Side-chain variants of a minibinder against a response regulatory domain-containing protein

A tryptophan with arginine and glutamate close by stands out on the largely helical site studied here, part of a response regulatory domain-containing protein. The binder is a 65-residue minibinder that lays two helices along this surface. All structures and changes in binding come from computation, and none is measured.

Target sequence: MTEMAKALLVDDRKDNLLALEAILQGLPVQSVAVESGEAALKRLLVDDFAVILLDAQMPDMDGFETASHIKRRERTRHVPIIFLTAADRDAQLALRGYAVGAVDYLTKPFDPWVLRAKVSIFVDLWTKSRQLAAQSEAVRAREAQWRSLAEAVDAATAQLRSDDPQARERAVELLEQARWRSGT

Starting binder sequence: MNKKEKRILKKLQKRRIKDLDALIKQVKKSDSQKDALKIVEAYAEVAAVDRVYIIIEIKEELLED

Predicted structure:
Amino acid sequence: MTEMAKALLVDDRKDNLLALEAILQGLPVQSVAVESGEAALKRLLVDDFAVILLDAQMPDMDGFETASHIKRRERTRHVPIIFLTAADRDAQLALRGYAVGAVDYLTKPFDPWVLRAKVSIFVDLWTKSRQLAAQSEAVRAREAQWRSLAEAVDAATAQLRSDDPQARERAVELLEQARWRSGT
Amino acid sequence: MNKKEKRILKKLQKRRIKDLDALIKQVKKSDSQKDALKIVEAYAEVAAVDRVYIIIEIKEELLED
Repeated sequence: MTEMAKALLVDDRKDNLLALEAILQGLPVQSVAVESGEAALKRLLVDDFAVILLDAQMPDMDGFETASHIKRRERTRHVPIIFLTAADRDAQLALRGYAVGAVDYLTKPFDPWVLRAKVSIFVDLWTKSRQLAAQSEAVRAREAQWRSLAEAVDAATAQLRSDDPQARERAVELLEQARWRSGT
Repeated sequence: MNKKEKRILKKLQKRRIKDLDALIKQVKKSDSQKDALKIVEAYAEVAAVDRVYIIIEIKEELLED
């Protein structure tokens, strides 16, 4: 069962958050709405998100400052950010968003279908990434088993290179311990 | 881990046990410490190569579904 993706909605106005939630209704994504950049940063400490919809103009900590903080943290820098702004369609605003590491921006009022399509892309990418992590877990488990075996082989080799008159017996003992651990 | 991943890892553990049993048997049958060393070193070289192929096999089996 794949964990459901989350979208972080950041806007200081509740009516904007309600509109975003309505637009995203029906997508395989859970909306999490917060009313400030600081609240967004706090929520990112405890939850994983497929995408962040970030209002560019907010009091105190604006969207660009919020995005800068997100991109500085190793844990959160990978999360895609889409800026939502009331500002014009100016290429300069887009460049400022990309300079802080955003992947996209939308000017208000935006087409609900465009927003849904953009969010769907990141939800799908997040879901596929989670599926690959499950495969990576199996690979990691196999690597750990291999490392344990390699350590036993190295230890047996060291015994067999020593002056110990019981080197073969000790090498066998080390290999038998690794064999026993492999059976559990 | 899910059931499929556990089954794949169990299958690979059985192969490891078989290879280890063979290695241990060869070391016990060796004529000298020097011959035992050659046996273990040869195993180590083959095992390092097989590591890569085993990872590929895991990924392929996980992708079958």

Residues numbered up to 65 belong to the binder, and those above 100 to the target. Each variant is built from and compared with the template, the best design at that point.

Valine 40 to alanine shortens a side chain in the binder's second helix that rests against target Leu160. Applied to the template, the mutation is predicted to disfavor binding, and valine stays. The variant has no reliably modelled pose, but a lone methyl group plausibly leaves a gap beside the leucine.

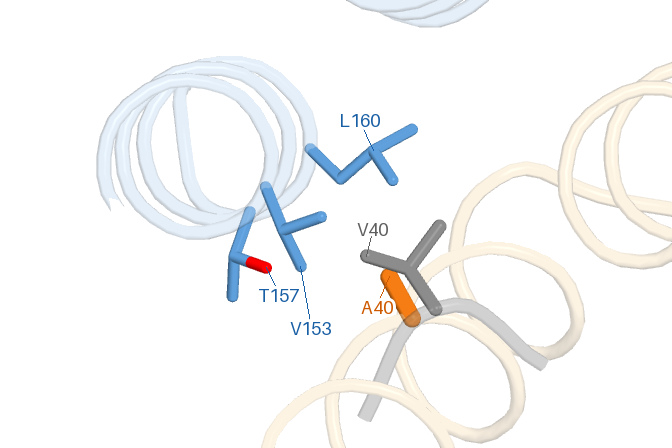
Valine 40 to alanine, with the old side chain in gray, the new one in orange, and target Val153, Thr157 and Leu160 in blue. Only one of the repeated predictions is pictured each time, with dashes for its possible hydrogen bonds; some don't hold up in repeat predictions, and the text doesn't count them.

Leucine 12 to histidine and aspartate 21 to serine are made together in the first helix. Leu12 only grazes target Arg142, while Asp21 lies against Arg179 and forms a salt bridge with it. Predicted affinity improves over the template, and both mutations are carried forward. His12 makes no steady target contact, and Ser21 hydrogen-bonds to Arg179. A neutral hydroxyl thus appears to be an adequate partner for this arginine, although neither mutation can be credited separately.

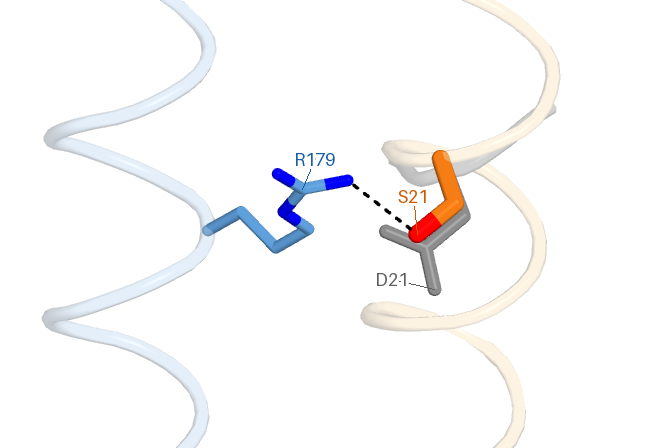
Aspartate 21 to serine, shown with target Arg179.

Aspartate 31 to lysine reverses a charge in the loop between the binder's helices, where Asp31 makes marginal contact with target Arg168. The variant is predicted to be neither a stronger nor a weaker binder than the template, which is retained. Lys31 is just as peripheral to Arg168, which may explain why the sign of the charge matters little.

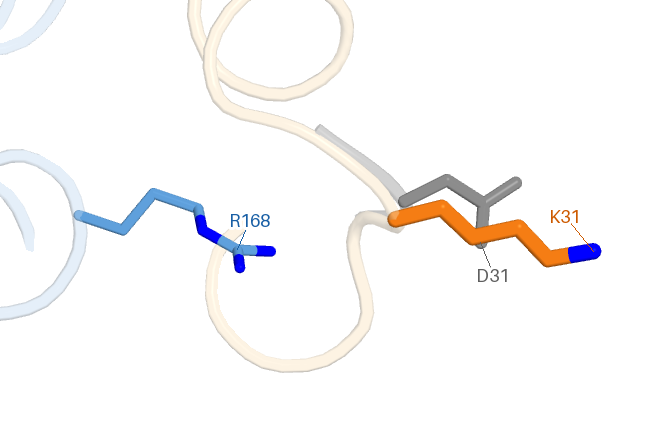
Aspartate 31 to lysine, shown with target Arg168.

Leucine 23 to isoleucine moves the branch point of a first-helix side chain that leans on target Leu175. The modelled interaction keeps roughly the strength of the template, and Leu23 remains. Ile23 scarcely reaches Leu175, and binder Lys59 loses a contact with Gln135. Neither contact seems to be decisive.

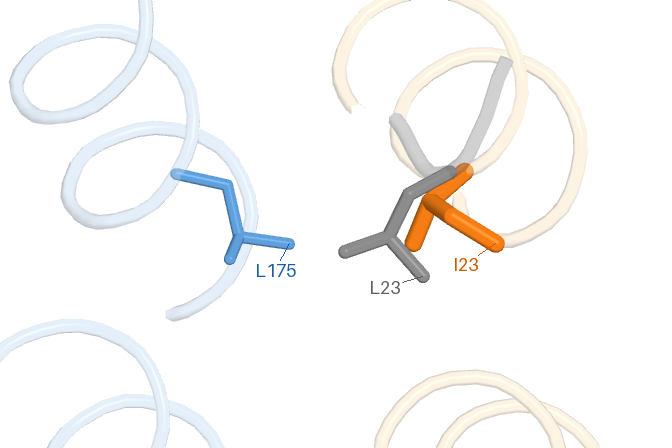
Leucine 23 to isoleucine, beside target Leu175.

Leucine 20 to proline and lysine 59 to leucine alter one position in each helix. Leu20 sits against target Leu149 and Arg179, and Lys59 against Gln135 and Val139. In this variant, predicted recognition of the target is far poorer than in the template, and neither mutation is kept. No dependable pose emerges. Proline lacks a backbone amide hydrogen and could distort the first helix in the middle of its binding face, but the change at position 59 may also contribute.

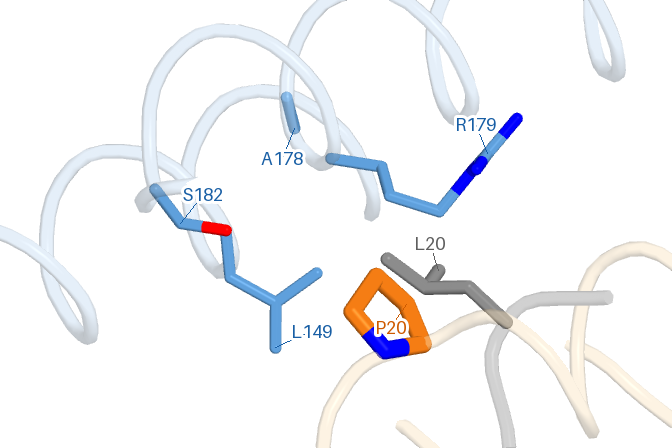
Leucine 20 to proline, among target Leu149, Ala178, Arg179 and Ser182.

Isoleucine 17 to leucine reshapes a first-helix residue that touches target Arg179 and Ser182. The variant is expected to bind the target about as well as the template and is not adopted. Leu17 keeps those neighbors and also reaches Gly183. Elsewhere, binder Leu20 gains contact with Ala178, while Lys59 loses Gln135. The two isomers appear to fill this space equally well.

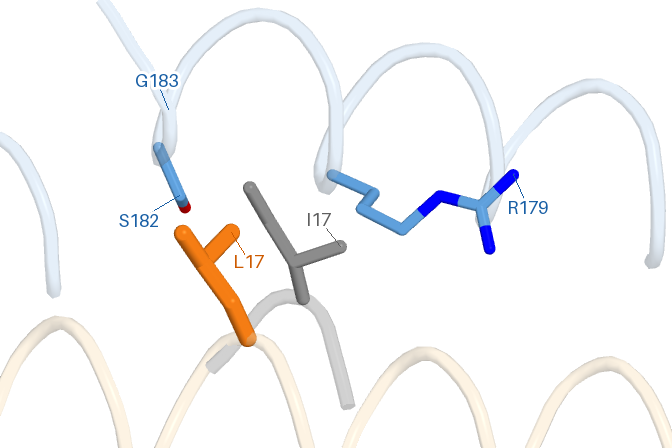
Isoleucine 17 to leucine, with target Arg179, Ser182 and Gly183.

Isoleucine 54 to glutamate places an acid in the second helix, where Ile54 makes a nonpolar contact with target Arg142. Applied to the template, the mutation strongly favors predicted binding, and the variant becomes the new template. Glu54 forms a salt bridge with Arg142, and it both hydrogen-bonds to Trp146 and lies against it. Binder Met1 and Leu9 gain contacts with Glu137 and Ala138, respectively, and Arg16 trades Leu149 for Trp146. The likely reason is that a carboxylate can satisfy the arginine's charge and the indole NH at once, which isoleucine cannot do.

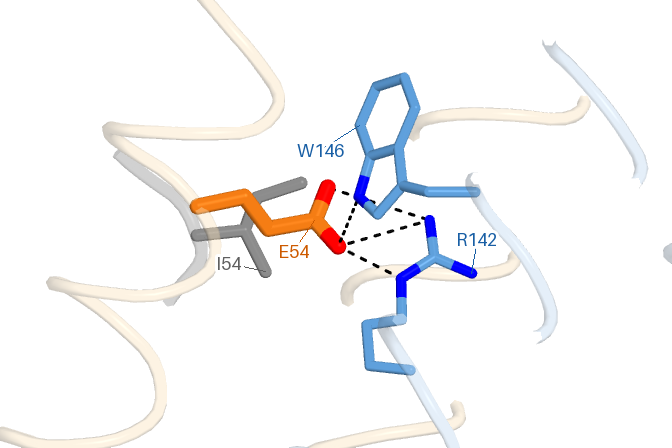
Isoleucine 54 to glutamate, with target Arg142 and Trp146.

Isoleucine 58 to lysine and leucine 62 to arginine add positive charge toward the end of the second helix. Ile58 touches target Arg142, and Leu62 touches Gln135. Computed affinity declines steeply from that of the template, so both mutations are dropped. The variant cannot be placed on the target with confidence. Repulsion from Arg142 and the loss of nonpolar contact are both plausible, and the share of each mutation is unknown.

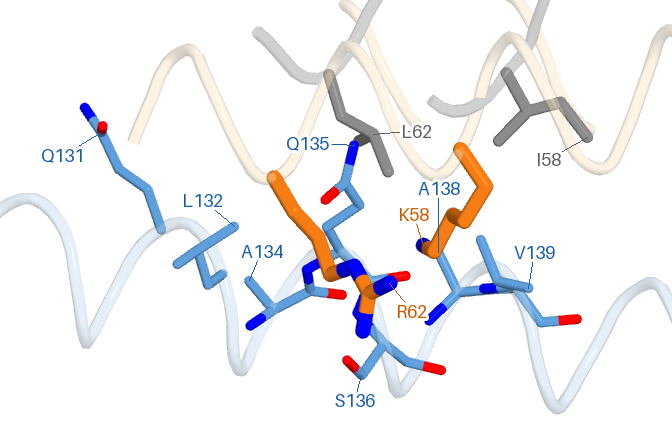
Isoleucine 58 to lysine and leucine 62 to arginine, laid onto the template's pose, with target Gln131, Leu132, Ala134, Gln135, Ser136, Ala138 and Val139.

Glutamate 54 to glutamine removes the charge but keeps the shape of the side chain that links target Arg142 and Trp146. The variant is predicted to be much the weaker binder, and the template stands. Gln54 hydrogen-bonds to Arg142, but the salt bridge and its contacts with Trp146 are gone. Binder Arg16 also leaves Trp146 and hydrogen-bonds to Gln145 and Ser182. Size and polarity alone therefore seem insufficient at position 54.

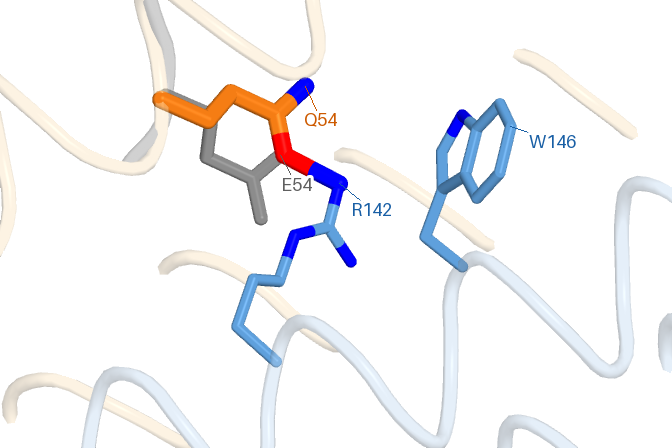
Glutamate 54 to glutamine, with target Arg142 and Trp146.

Glutamate 54 to methionine replaces the same partner of Arg142 and Trp146 with a flexible nonpolar chain. The modelled interaction loses a great deal of strength against the template, and Glu54 is retained. Met54 touches both target residues but forms neither the salt bridge nor the hydrogen bond. Binder Ala47 gains contact with Trp146, while Leu20 loses Leu175 and Ala178. Taken with isoleucine and glutamine, this result suggests that the position depends on the carboxylate itself.

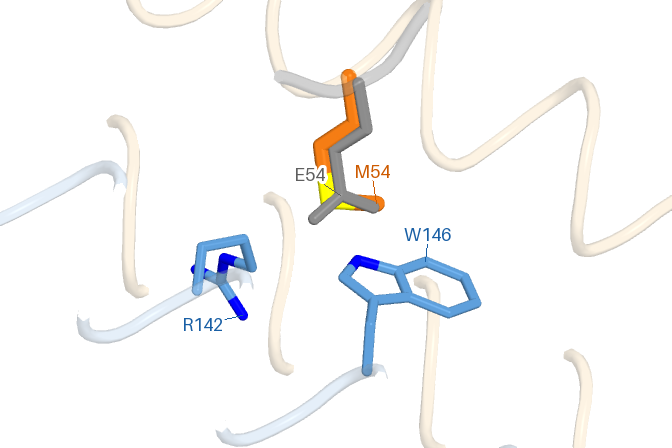
Glutamate 54 to methionine, with target Arg142 and Trp146.

Aspartate 31 to tryptophan puts a large aromatic ring at the loop position that brushes target Arg168. Predicted recognition of the target is much poorer than in the template, and the mutation is set aside. There is no trustworthy pose from which to read contacts. Because lysine is tolerated here, loss of the negative charge is an unlikely cause, and the ring may instead crowd the target or alter the loop.

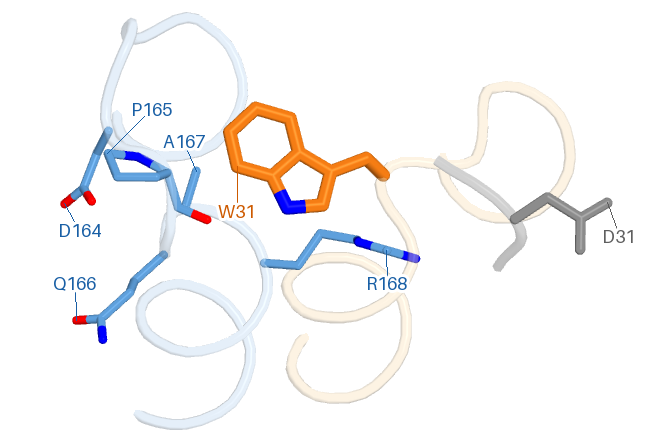
Aspartate 31 to tryptophan, laid onto the template's pose, with target Asp164, Pro165, Gln166, Ala167 and Arg168.

Glutamine 33 to isoleucine changes a residue near the start of the second helix. Gln33 hydrogen-bonds to the target backbone at Leu160 and Ser162 and nestles against Leu160 and Ala167. The variant is expected to bind the target far worse, so glutamine stays. Its placement is uncertain, but an isoleucine side chain cannot make hydrogen bonds and would probably leave those backbone groups without a partner.

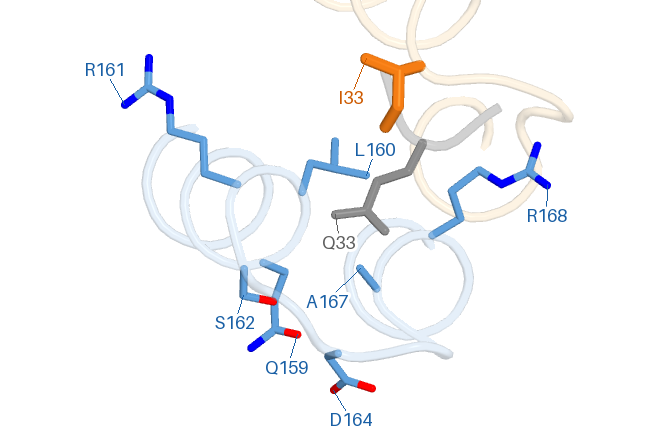
Glutamine 33 to isoleucine, laid onto the template's pose, with target Gln159, Leu160, Arg161, Ser162, Asp164, Ala167 and Arg168.

Lysine 59 to isoleucine alters a second-helix residue that touches target Val139 and hydrogen-bonds through its backbone to Gln135. Applied to the template, the mutation strongly disfavors predicted binding and is not kept. Ile59 contacts Ser129 instead. Binder Glu5 moves from Ala134 to Ser136 and Ala138, Leu9 loses Ala138, and Leu62 loses Gln135. These changes suggest that this end of the binder slips out of register when a branched nonpolar residue replaces the lysine.

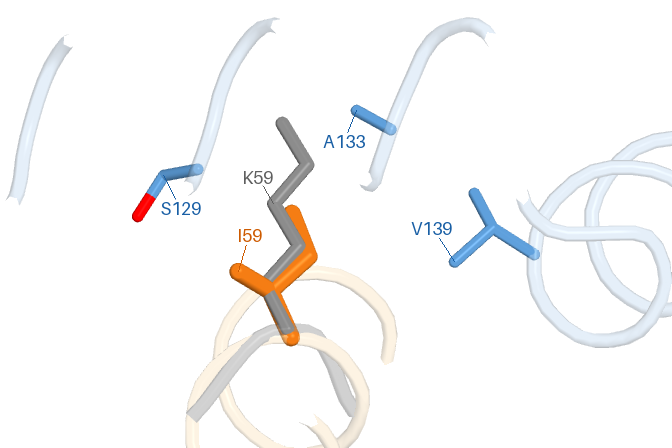
Lysine 59 to isoleucine, with the template binder laid onto the variant's pose, near target Ser129, Ala133 and Val139.

Arginine 51 to histidine and isoleucine 55 to glycine change neighboring turns of the second helix. Arg51 forms a salt bridge with target Glu143 and lies against Trp146, while Ile55 touches Arg142 and Glu143. Predicted affinity falls sharply from that of the template, which remains unchanged. The modelling yields no reliable arrangement. A shorter, mostly neutral histidine would probably lose the salt bridge, and glycine removes a side chain and tends to loosen helices, so either or both may be responsible.

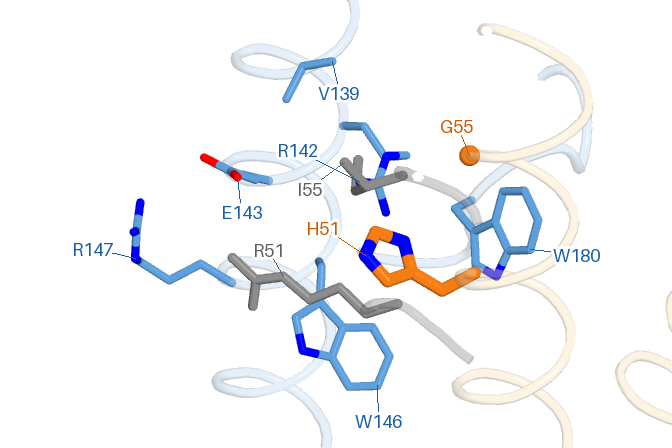
Arginine 51 to histidine and isoleucine 55 to glycine, with target Val139, Arg142, Glu143, Trp146, Arg147 and Trp180.

Glutamine 13 to arginine is paired with glutamine 33 to asparagine. Gln13, in the first helix, touches target Ser182 and hydrogen-bonds to its backbone, while Gln33 bonds to the backbone of Leu160 and Ser162. Modelled recognition of the target is far poorer than in the template, and both glutamines are kept. Arg13 finds no steady partner. Asn33 still touches Leu160 but now hydrogen-bonds to Arg168 and to the backbone of Ser162 and Asp164. Binder Met1, Glu5 and Leu9 also lose contacts. The new bonds apparently do not make up for what is lost, though the effects of the two mutations cannot be separated.

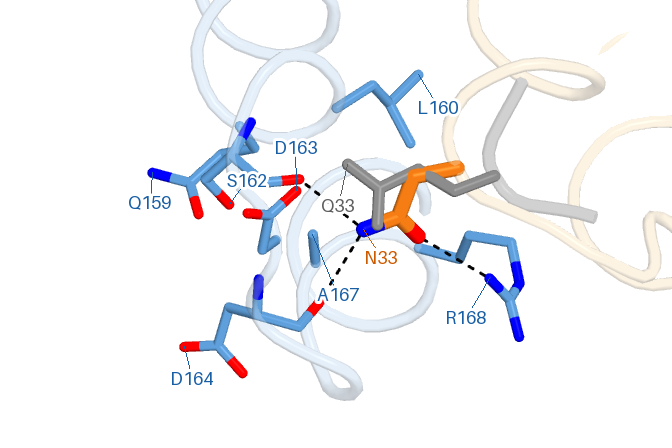
Glutamine 33 to asparagine, with target Gln159, Leu160, Ser162, Asp163, Asp164, Ala167 and Arg168.

Valine 40 to arginine brings a long, charged side chain to the position facing target Leu160. The variant is computed to be by far the weaker binder, and the template is retained. No confident placement is found, but arginine is probably too large and too polar for this spot. Since alanine also falls short, the position seems to suit a nonpolar residue of moderate size.

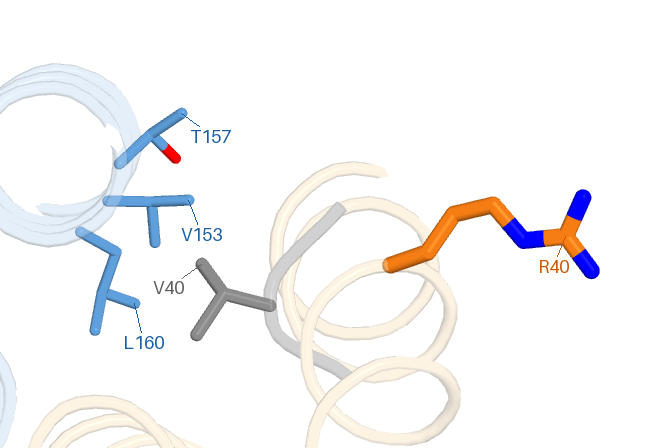
Valine 40 to arginine, laid onto the template's pose, with target Val153, Thr157 and Leu160.

Isoleucine 58 to valine trims a methyl group from a second-helix residue that presses on target Arg142. Predicted recognition of the target is improved over the template, and the mutation is carried forward. Val58 only skims Ala138 and Arg142. Binder Leu9 and His12 now reach Arg142 as Ile55 loses it, and Asp50 meets Trp146. The benefit may be indirect, with the smaller side chain letting its neighbors settle around the arginine.

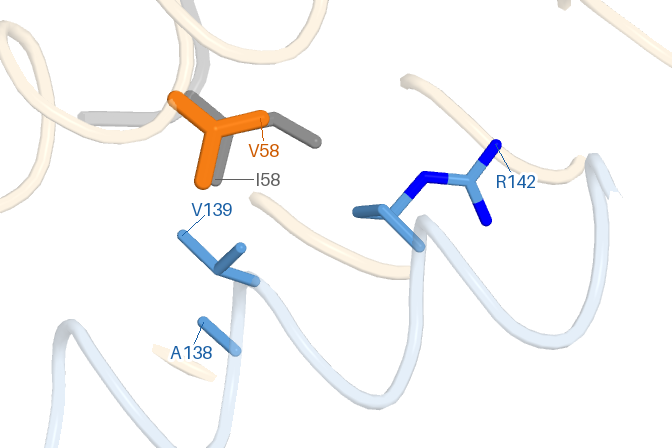
Isoleucine 58 to valine, with target Ala138, Val139 and Arg142.

The best design overall combines leucine 12 to histidine, aspartate 21 to serine, isoleucine 54 to glutamate and isoleucine 58 to valine. It is predicted to bind far better than the starting design, and its interface is modelled with confidence.

Final binder sequence: MNKKEKRILKKHQKRRIKDLSALIKQVKKSDSQKDALKIVEAYAEVAAVDRVYEIIEVKEELLED

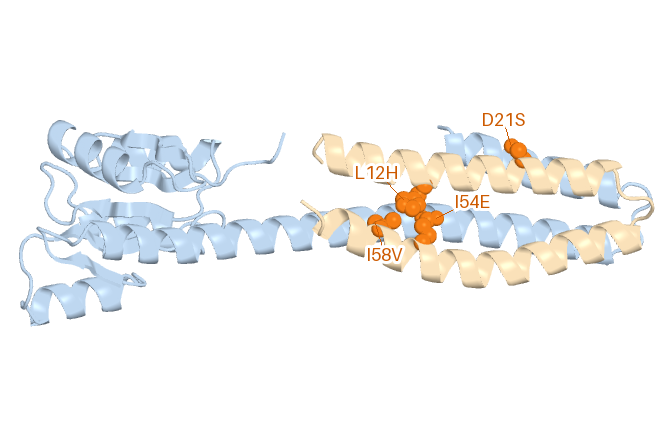
The whole final complex, with the target in pale blue, the binder in pale orange, and the side chains that differ from the start as orange spheres.

Against this target, the predictions most clearly favor glutamate at binder position 54, where it meets both Arg142 and Trp146 and far outperforms an amide or a nonpolar chain. Nearby they favor a compact valine at 58, lysine at 59, and keeping Arg51 and Ile55 against target Glu143, although that pair is only tested together. At the other end of the site, they favor glutamine at 33 for hydrogen bonds to the target backbone and a mid-sized nonpolar residue at 40 against Leu160. Along the first helix, the preferred design keeps Leu20 in a largely nonpolar patch, retains Gln13, and carries His12 together with Ser21. Exchanges between leucine and isoleucine at 17 and 23 make little predicted difference, as does lysine at 31. The predictions argue against alanine or arginine at 40, tryptophan at 31, and isoleucine at 33 or 59. On the less direct evidence of paired mutations, they also disfavor proline or glycine within the binding helices and added positive charge at 58 and 62.